Designing an antibody Fv against a DUF1499 domain-containing protein

The target is a DUF1499 domain-containing protein from an unclassified Endozoicomonas.

Target sequence, with residues cited unprefixed: MSCPDTPNCVSSQATGDQYIAPLVAPESTSKSNTPEIKQTLIDILSRWPRTEVTSNKNNIITAVISSRWMGFKDDLVLVVNNDESVDVRSSSRTGHYDFGVNRERVEELRGDLTR

Starting Fv, with heavy (H:) and light (L:) chains each numbered sequentially: VH: QVQLQESGPGLVKPSETLSLTCTVSGGSIIVKDVYWGWIRQPPGKGLEWIGSISHTGTTNYNPSLKSRVTISVDTSKNQFSLKMNSMTAADTAVYYCARIGDLEEEDEDGNVYLAFPYWGQGTLVTVSS VL: QSALTQPPSVSGAPGQRVAISCTGSSAIDDDGNFVHWYQQLPRTAPKLLIYGNSKRASGVPDRFSGSQSGTSASLVITGLQPEDEADYFCQSLDSSLKSLVFGTGTKVTVL

This is the structural model for those sequences.
């Protein structure tokens, strides 16, 4: 869940410029019929273009996004914690500076969770 | 057709703060995979990117200016803004807002290019005592 | 260093071919960031001409073309016309500077 020392990664367990806040479940789900946050995240990622959910076992979701920027592949890792916070890492497999794309991806996901 | 228009004072005193707003019309500022940016051009000279912001608030700044620049977005007003502290005569320029993003309808390879397809008309800011 | 360098001026007679170079060791490479080109008429905002090294923006005549090789990019205007008299700028992402960078600019004069 940590980042390499390159400006193309953000993580909720990193420090400094690579830090990004964990995702948080919306509190609207007091009713028992509300989907759990894991399934909500999978549903959101399934609708994203160029995105493939590669694993959803246990409390961990992984996805690969084919970046529109020069065709790089980016990895997204989500760990759903017992308190319904979600630790996150978004990182490019290759390249150097991502112009903030990995940070923007996490913020788009945060927005989609809140509707 | 998306249109951008800069607004703000044309005259700023040395050491004071420039404040500009860009109003987006003909479309929403809430667009995935684009950034909203500020560029300046001293009279008769070249173009300098100042910084950019996404609709979610993710910023990128030119490192040479970062210490005195703040860019913000107000999606409810369909606007984004520039503040630049400690203005000097060297900051006299035409200031443009622009969209940084793709021409997706014309780009079948699916890439998003960090180019400037849409610009405001520009506003001259003079720094004078 | 990382600046995008262009010749200050080029000129040609109507109908001729002119080429504008753009060089930058950290902003232009074969596997790196794309180069884009802009035309700027006097007292107007720049207009995107070429993006992604060689793709023409909508409405741009096919006498404008772009290419990239090594640490250099080129804008070529064939069949030069009087309305092509303008300033031209290249632009890219420079990863070492963590910046979007514009070239130094080239004035095209039609004789």

All structures and binding effects here are computed, not measured.

Could N to R at position H:60, with D to Y at H:102, cost the binder some grip? Result: Yes, the predicted grip loosens. H:N60 in CDR-H2 had hydrogen-bonded to Y97 and the F99 backbone, while H:D102 in CDR-H3 formed a salt bridge with R68. The variant cannot be placed reliably, so either substitution could be responsible. The starting design remains the current lead.

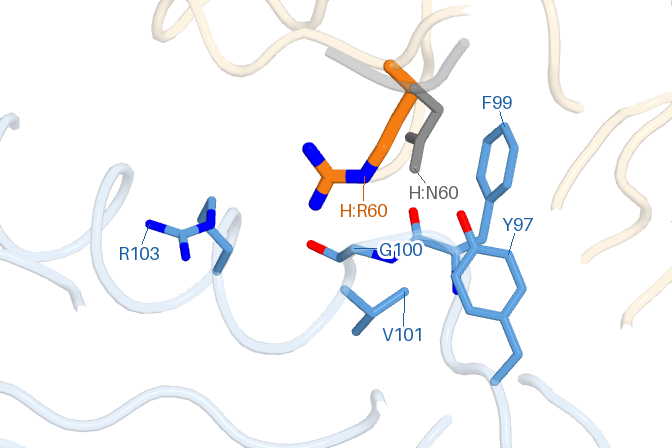
N to R at H:60 near Y97, F99 and G100, with the old side chain gray, the new one orange and target residues blue. Only one of the repeated predictions is pictured each time, with dashes for its possible hydrogen bonds; the text counts only contacts that most of the models share.

With K to R at H:32 and S to N at L:95, is binding expected to be tighter or looser? Result: Tighter, and this variant becomes the current lead. In CDR-H1, arginine keeps lysine's salt bridge with D112 and contact with E108, and also reaches W48. Its flat, charged tip may suit an aromatic ring beside acidic residues. L:95 in CDR-L3 only grazes H96 and Y97 either way, though its contribution is not isolated.

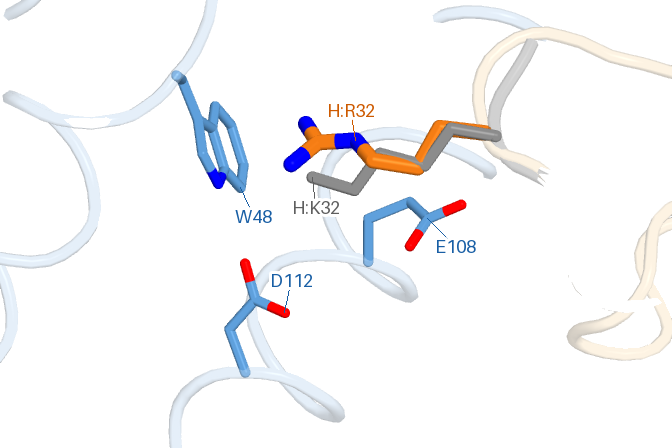
K to R at H:32, with W48, E108 and D112.

Are Y to W at H:35 and T to V at H:58 predicted to strengthen or weaken binding? Result: To strengthen it, and both carry forward. In CDR-H1, tryptophan gives up tyrosine's W69 contact and hydrogen bonds to the F99 and G100 backbone, resting instead against F99 and V101. In CDR-H2, valine loses a hydrogen bond to E104 but lies against R103 and E107. Together, their added nonpolar surface may outweigh the lost bonds.

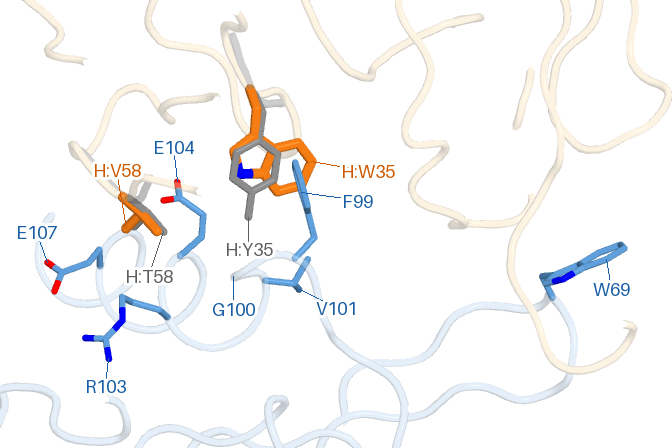
Y to W at H:35 and T to V at H:58, with F99, V101, R103, E104 and E107.

Which better describes the variant with T to R at H:56 and K to L at L:98, stronger or weaker? Result: Much weaker in the prediction, so it is dropped. The CDR-H2 arginine replaces a hydrogen bond to E104 with a salt bridge, but H:R32 loses E108 and D112, and H:H55 loses its bond to E108. The CDR-L3 leucine keeps Y97 but lets go of P7. One new charge pair apparently cannot offset these losses.

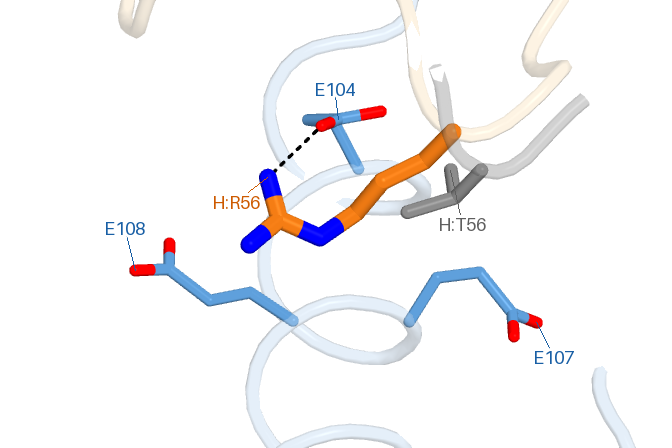
T to R at H:56, with E104, E107 and E108.

Could V to D at H:58, with D to Y at L:31, loosen the grip? Result: Yes, the predicted grip loosens greatly, and the current lead stays. No dependable pose emerges. Aspartate where valine met R103 and E107 might be repelled by the helix's glutamates. Alternatively, tyrosine may be too bulky in CDR-L1, where L:D31 only skimmed F72 and H96.

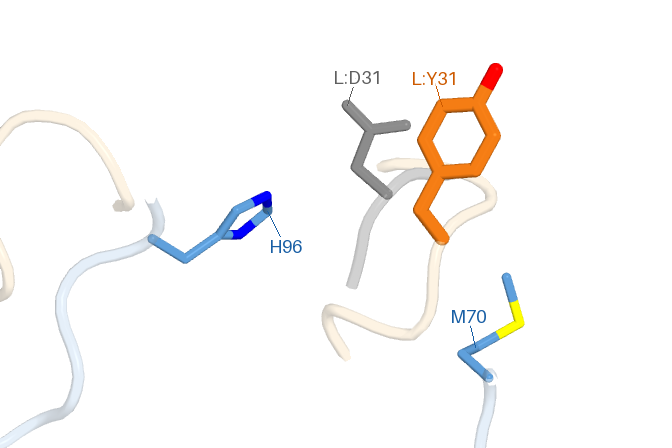
D to Y at L:31, laid onto the earlier design's pose, with M70 and H96.

Do F to V at L:34 and N to F at L:53 make modelled binding tighter or looser? Result: Neither; it is about the same, and they are not kept. The smaller CDR-L1 side chain nearly loses W69, suggesting that this contact is dispensable. L:53 in CDR-L2 makes no lasting contact with either side chain.

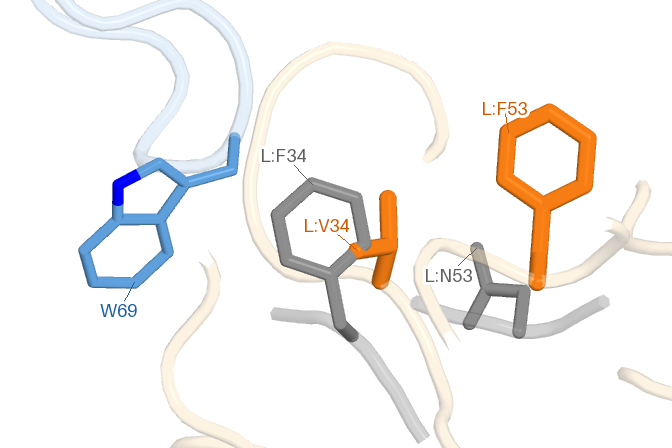
F to V at L:34 and N to F at L:53, with W69.

Are S to L at H:52 and E to S at H:108 predicted to strengthen or weaken binding? Result: To weaken it sharply, so both are discarded. The CDR-H2 leucine presses against F99, which serine hardly reached, but H:W35 and H:L114 lose that ring and L:K98 loses P7. Leucine may be crowding an already filled site. The CDR-H3 serine also gives up glutamate's faint contact with R50 and R68.

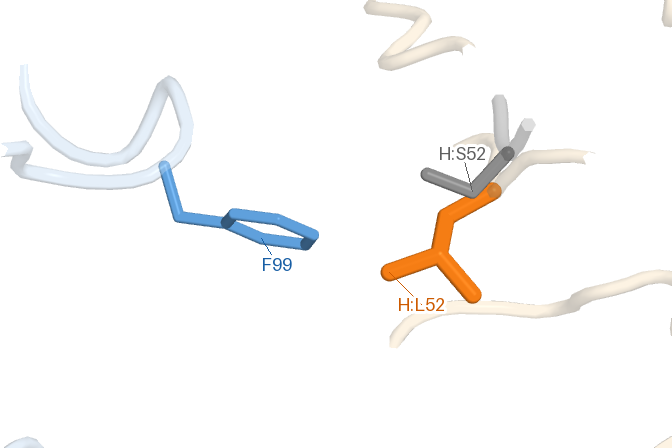
S to L at H:52, with F99.

Do N to Y at H:60 and N to S at H:111 give a stronger binder or a weaker one? Result: A far weaker one by prediction, which is set aside. H:N111 in CDR-H3 had hydrogen-bonded to S67 and the W69 backbone. Without a trustworthy pose the cause is uncertain, but tyrosine, like arginine earlier, may be too large at H:60.

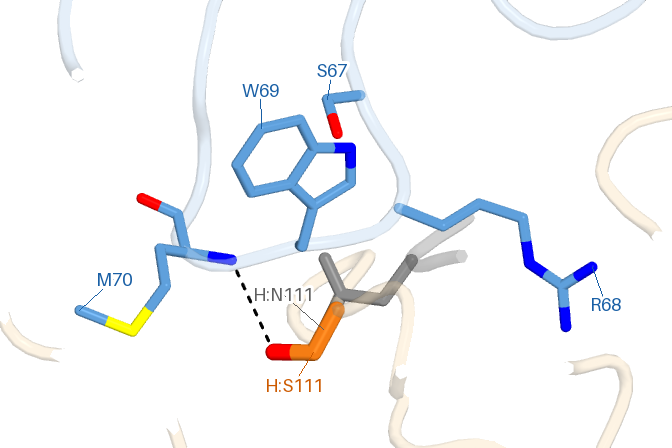
N to S at H:111, with S67, R68, W69 and M70.

Could N to Q at H:111, with F to Y at L:34, cost some grip? Result: No, the predicted grip stays much as before, and so does the current lead. Glutamine exchanges asparagine's bonds for one to the M70 backbone, while the L:34 ring moves from W69 to M70. This target loop seems to accept alternative contacts.

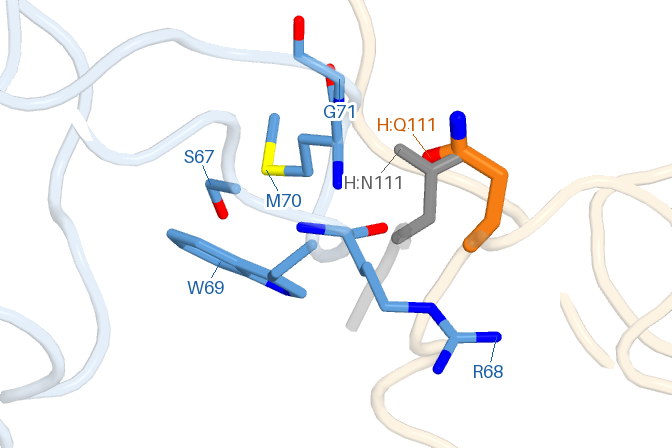
N to Q at H:111, with S67, W69 and M70.

With N to E at H:60 and F to Y at L:34, should we expect tighter or looser binding? Result: Neither; predicted binding is similar, and the variant is not adopted. Glutamate loses the F99 backbone bond but keeps the Y97 bond and lies along Y97, F99 and G100. L:Y34 again meets M70. A medium-sized polar residue appears to fit H:60, even when charged.

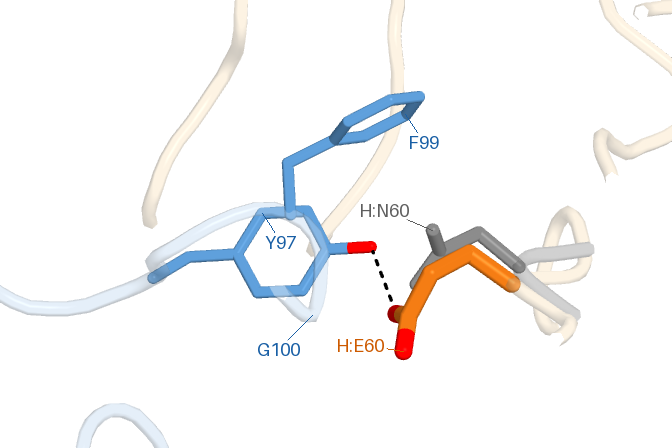
N to E at H:60, with Y97, F99 and G100.

Are G to R at L:32 and N to I at L:53 predicted to strengthen or weaken binding? Result: Neither, so the current lead holds. Where glycine in CDR-L1 only brushed H96, arginine reaches the aromatic W69 and F72. L:53 still has no stable partner. The contacts do not explain why the added surface brings no gain.

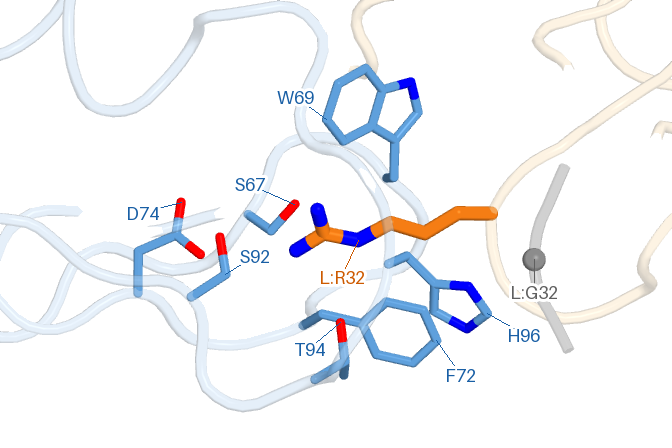
G to R at L:32, with W69, F72 and H96.

Is the variant with T to P at H:56 and D to A at L:31 stronger or weaker? Result: Far weaker as computed, and it is rejected. Proline lacks threonine's hydroxyl and restricts the backbone. It touches E107 and E108 but loses E104, as does H:S54, although H:W35 gains a bond there. L:31 stays marginal. Both H:56 replacements came with a second substitution, but they suggest that a small hydrogen-bonding residue belongs here.

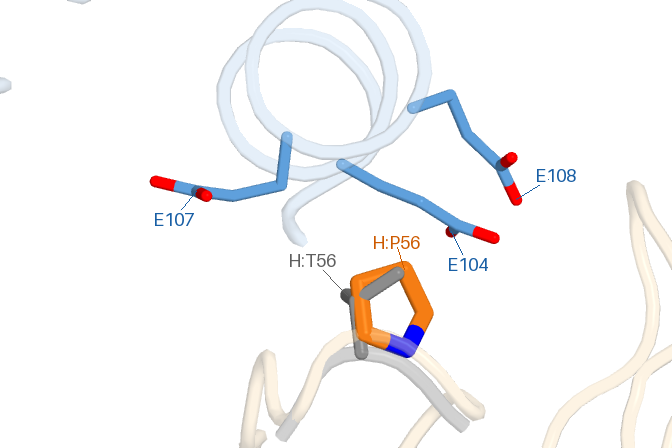
T to P at H:56, with E104, E107 and E108.

Could S to T at H:54, with N to Q at H:60, cost some grip? Result: No, the predicted grip tightens, making this the current lead. In CDR-H2, threonine keeps the hydrogen bond to E104 and, with its extra methyl group, also nestles against that residue. Glutamine retains the Y97 bond and F99 contact, trading the F99 backbone bond for contact with G100. A snugger fit is plausible, though neither substitution can be credited alone.

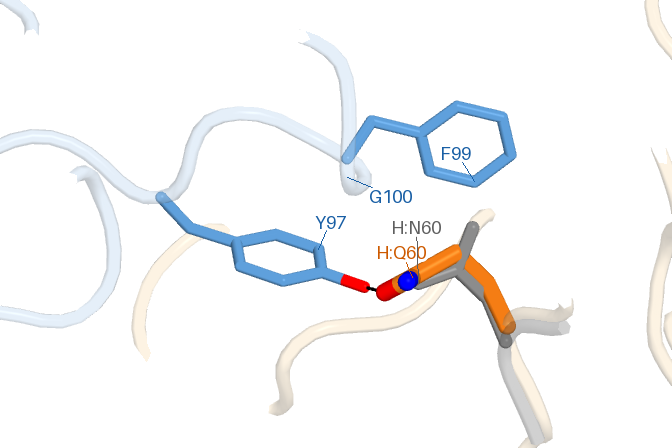
N to Q at H:60, with Y97, F99 and G100.

On this new lead, do N to Q at H:111 and F to Y at L:34 tighten or loosen binding? Result: Neither; predicted binding again holds level, and they are left out. Asparagine here scarcely meets R68, whereas glutamine lies against R68 and W69 and bonds to the W69 backbone. Tyrosine keeps phenylalanine's W69 contact. Extra contact with this loop seems to add little.

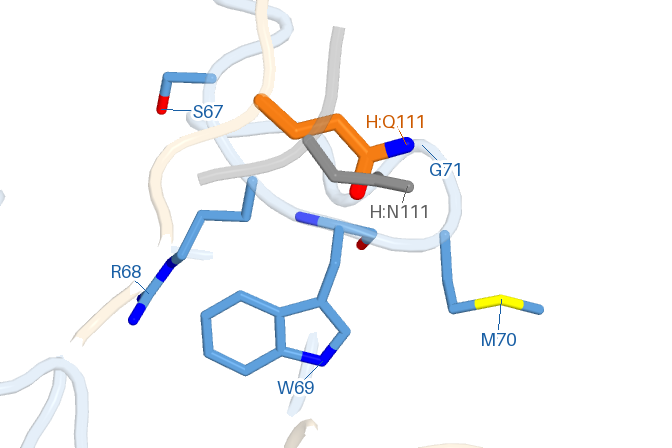
N to Q at H:111, with R68 and W69.

Are N to Q at H:111 and G to I at L:32 predicted to strengthen or weaken binding? Result: Neither, and the current lead is unchanged. Glutamine bonds to the R68 backbone and touches M70. Isoleucine reaches M70 and H96, where glycine only grazed W69. H:H55 loses close contact with E108, which might cancel any benefit.

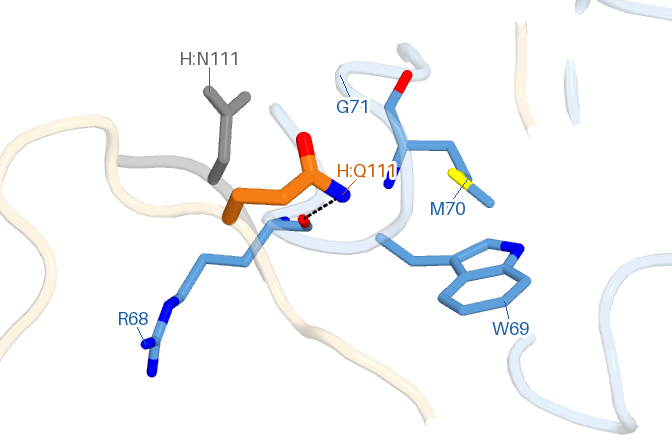
N to Q at H:111, with R68 and M70.

Do G to I at L:32 and F to Y at L:34 give a stronger binder or a weaker one? Result: Neither; it is modelled as equivalent and is not retained. Isoleucine adds nonpolar contact with M70, F72 and H96, tyrosine shifts from W69 to M70, and L:L93 picks up W69. Once more, extra contact from CDR-L1 brings no clear advantage.

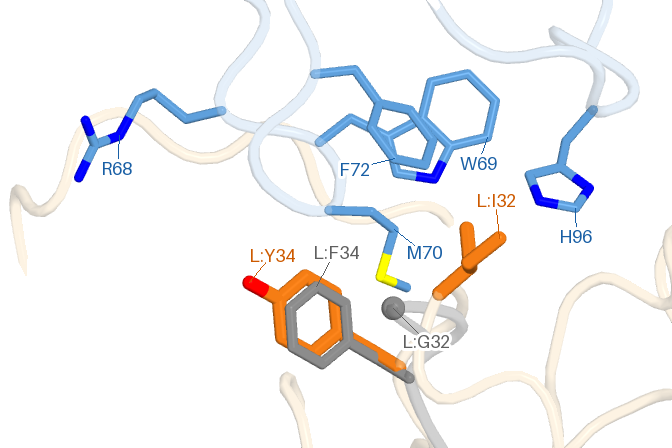
G to I at L:32 and F to Y at L:34, with W69, M70, F72 and H96.

Could L to G at H:114, with L to M at L:93, loosen the grip? Result: Yes, the predicted grip loosens severely, and the current lead stands. Both leucines, in CDR-H3 and CDR-L3, had lain against F99, with L:L93 also touching Y97. The variant has no reliable pose. Glycine probably removes part of the hydrophobic wall around F99, though methionine may share the blame.

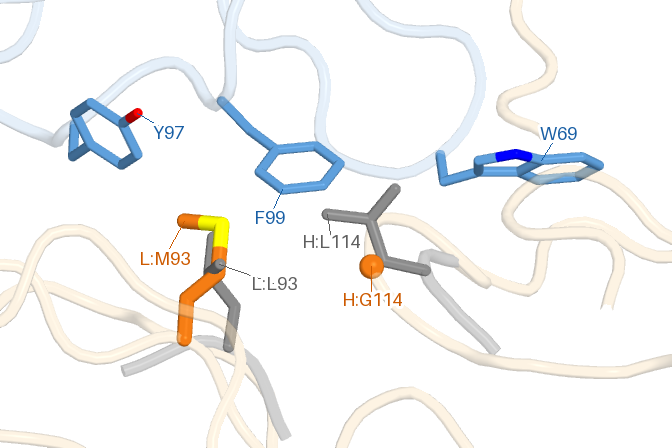
L to G at H:114 and L to M at L:93, with W69, Y97 and F99.

The best design overall carries H:R32, H:W35, H:T54, H:V58, H:Q60 and L:N95. It is predicted to bind far better than the starting design, with a confidently modelled interface.

Final sequence: VH: QVQLQESGPGLVKPSETLSLTCTVSGGSIIVRDVWWGWIRQPPGKGLEWIGSITHTGVTQYNPSLKSRVTISVDTSKNQFSLKMNSMTAADTAVYYCARIGDLEEEDEDGNVYLAFPYWGQGTLVTVSS VL: QSALTQPPSVSGAPGQRVAISCTGSSAIDDDGNFVHWYQQLPRTAPKLLIYGNSKRASGVPDRFSGSQSGTSASLVITGLQPEDEADYFCQSLDNSLKSLVFGTGTKVTVL

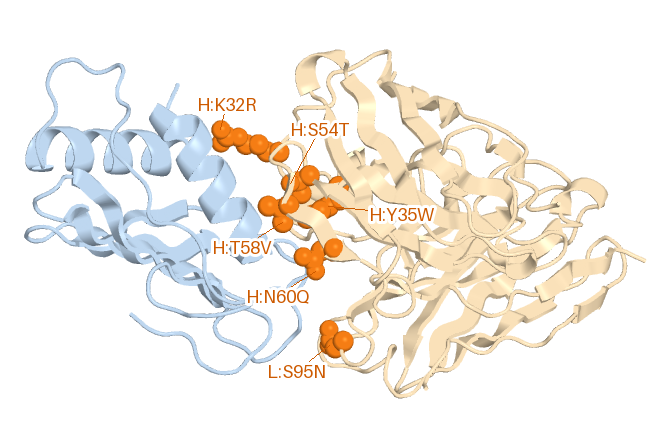
The final complex, with the target pale blue, the binder pale orange and side chains that differ from the start as orange spheres.

The predictions favor enclosing the target's F99 with aromatic and aliphatic side chains: H:W35, framework H:W49, H:L114, L:L93 and L:L100. Beside it, they favor a medium-sized polar residue at H:60 that bonds to Y97, with L:K98 lying against P7 and Y97.

Along the target's helix, they favor small hydroxyl side chains at H:54 and H:56 for E104, histidine at H:55 for E108, valine at H:58 against R103 and E107, and arginine at H:32 for E108 and D112.

Because substitutions came in pairs, the cautions are inferences. The predictions disfavor bulk at H:52 and H:60, arginine or proline at H:56, aspartate at H:58 and glycine at H:114. Added contacts around R68, W69, M70 and F72 are tolerated but bring no clear predicted gain.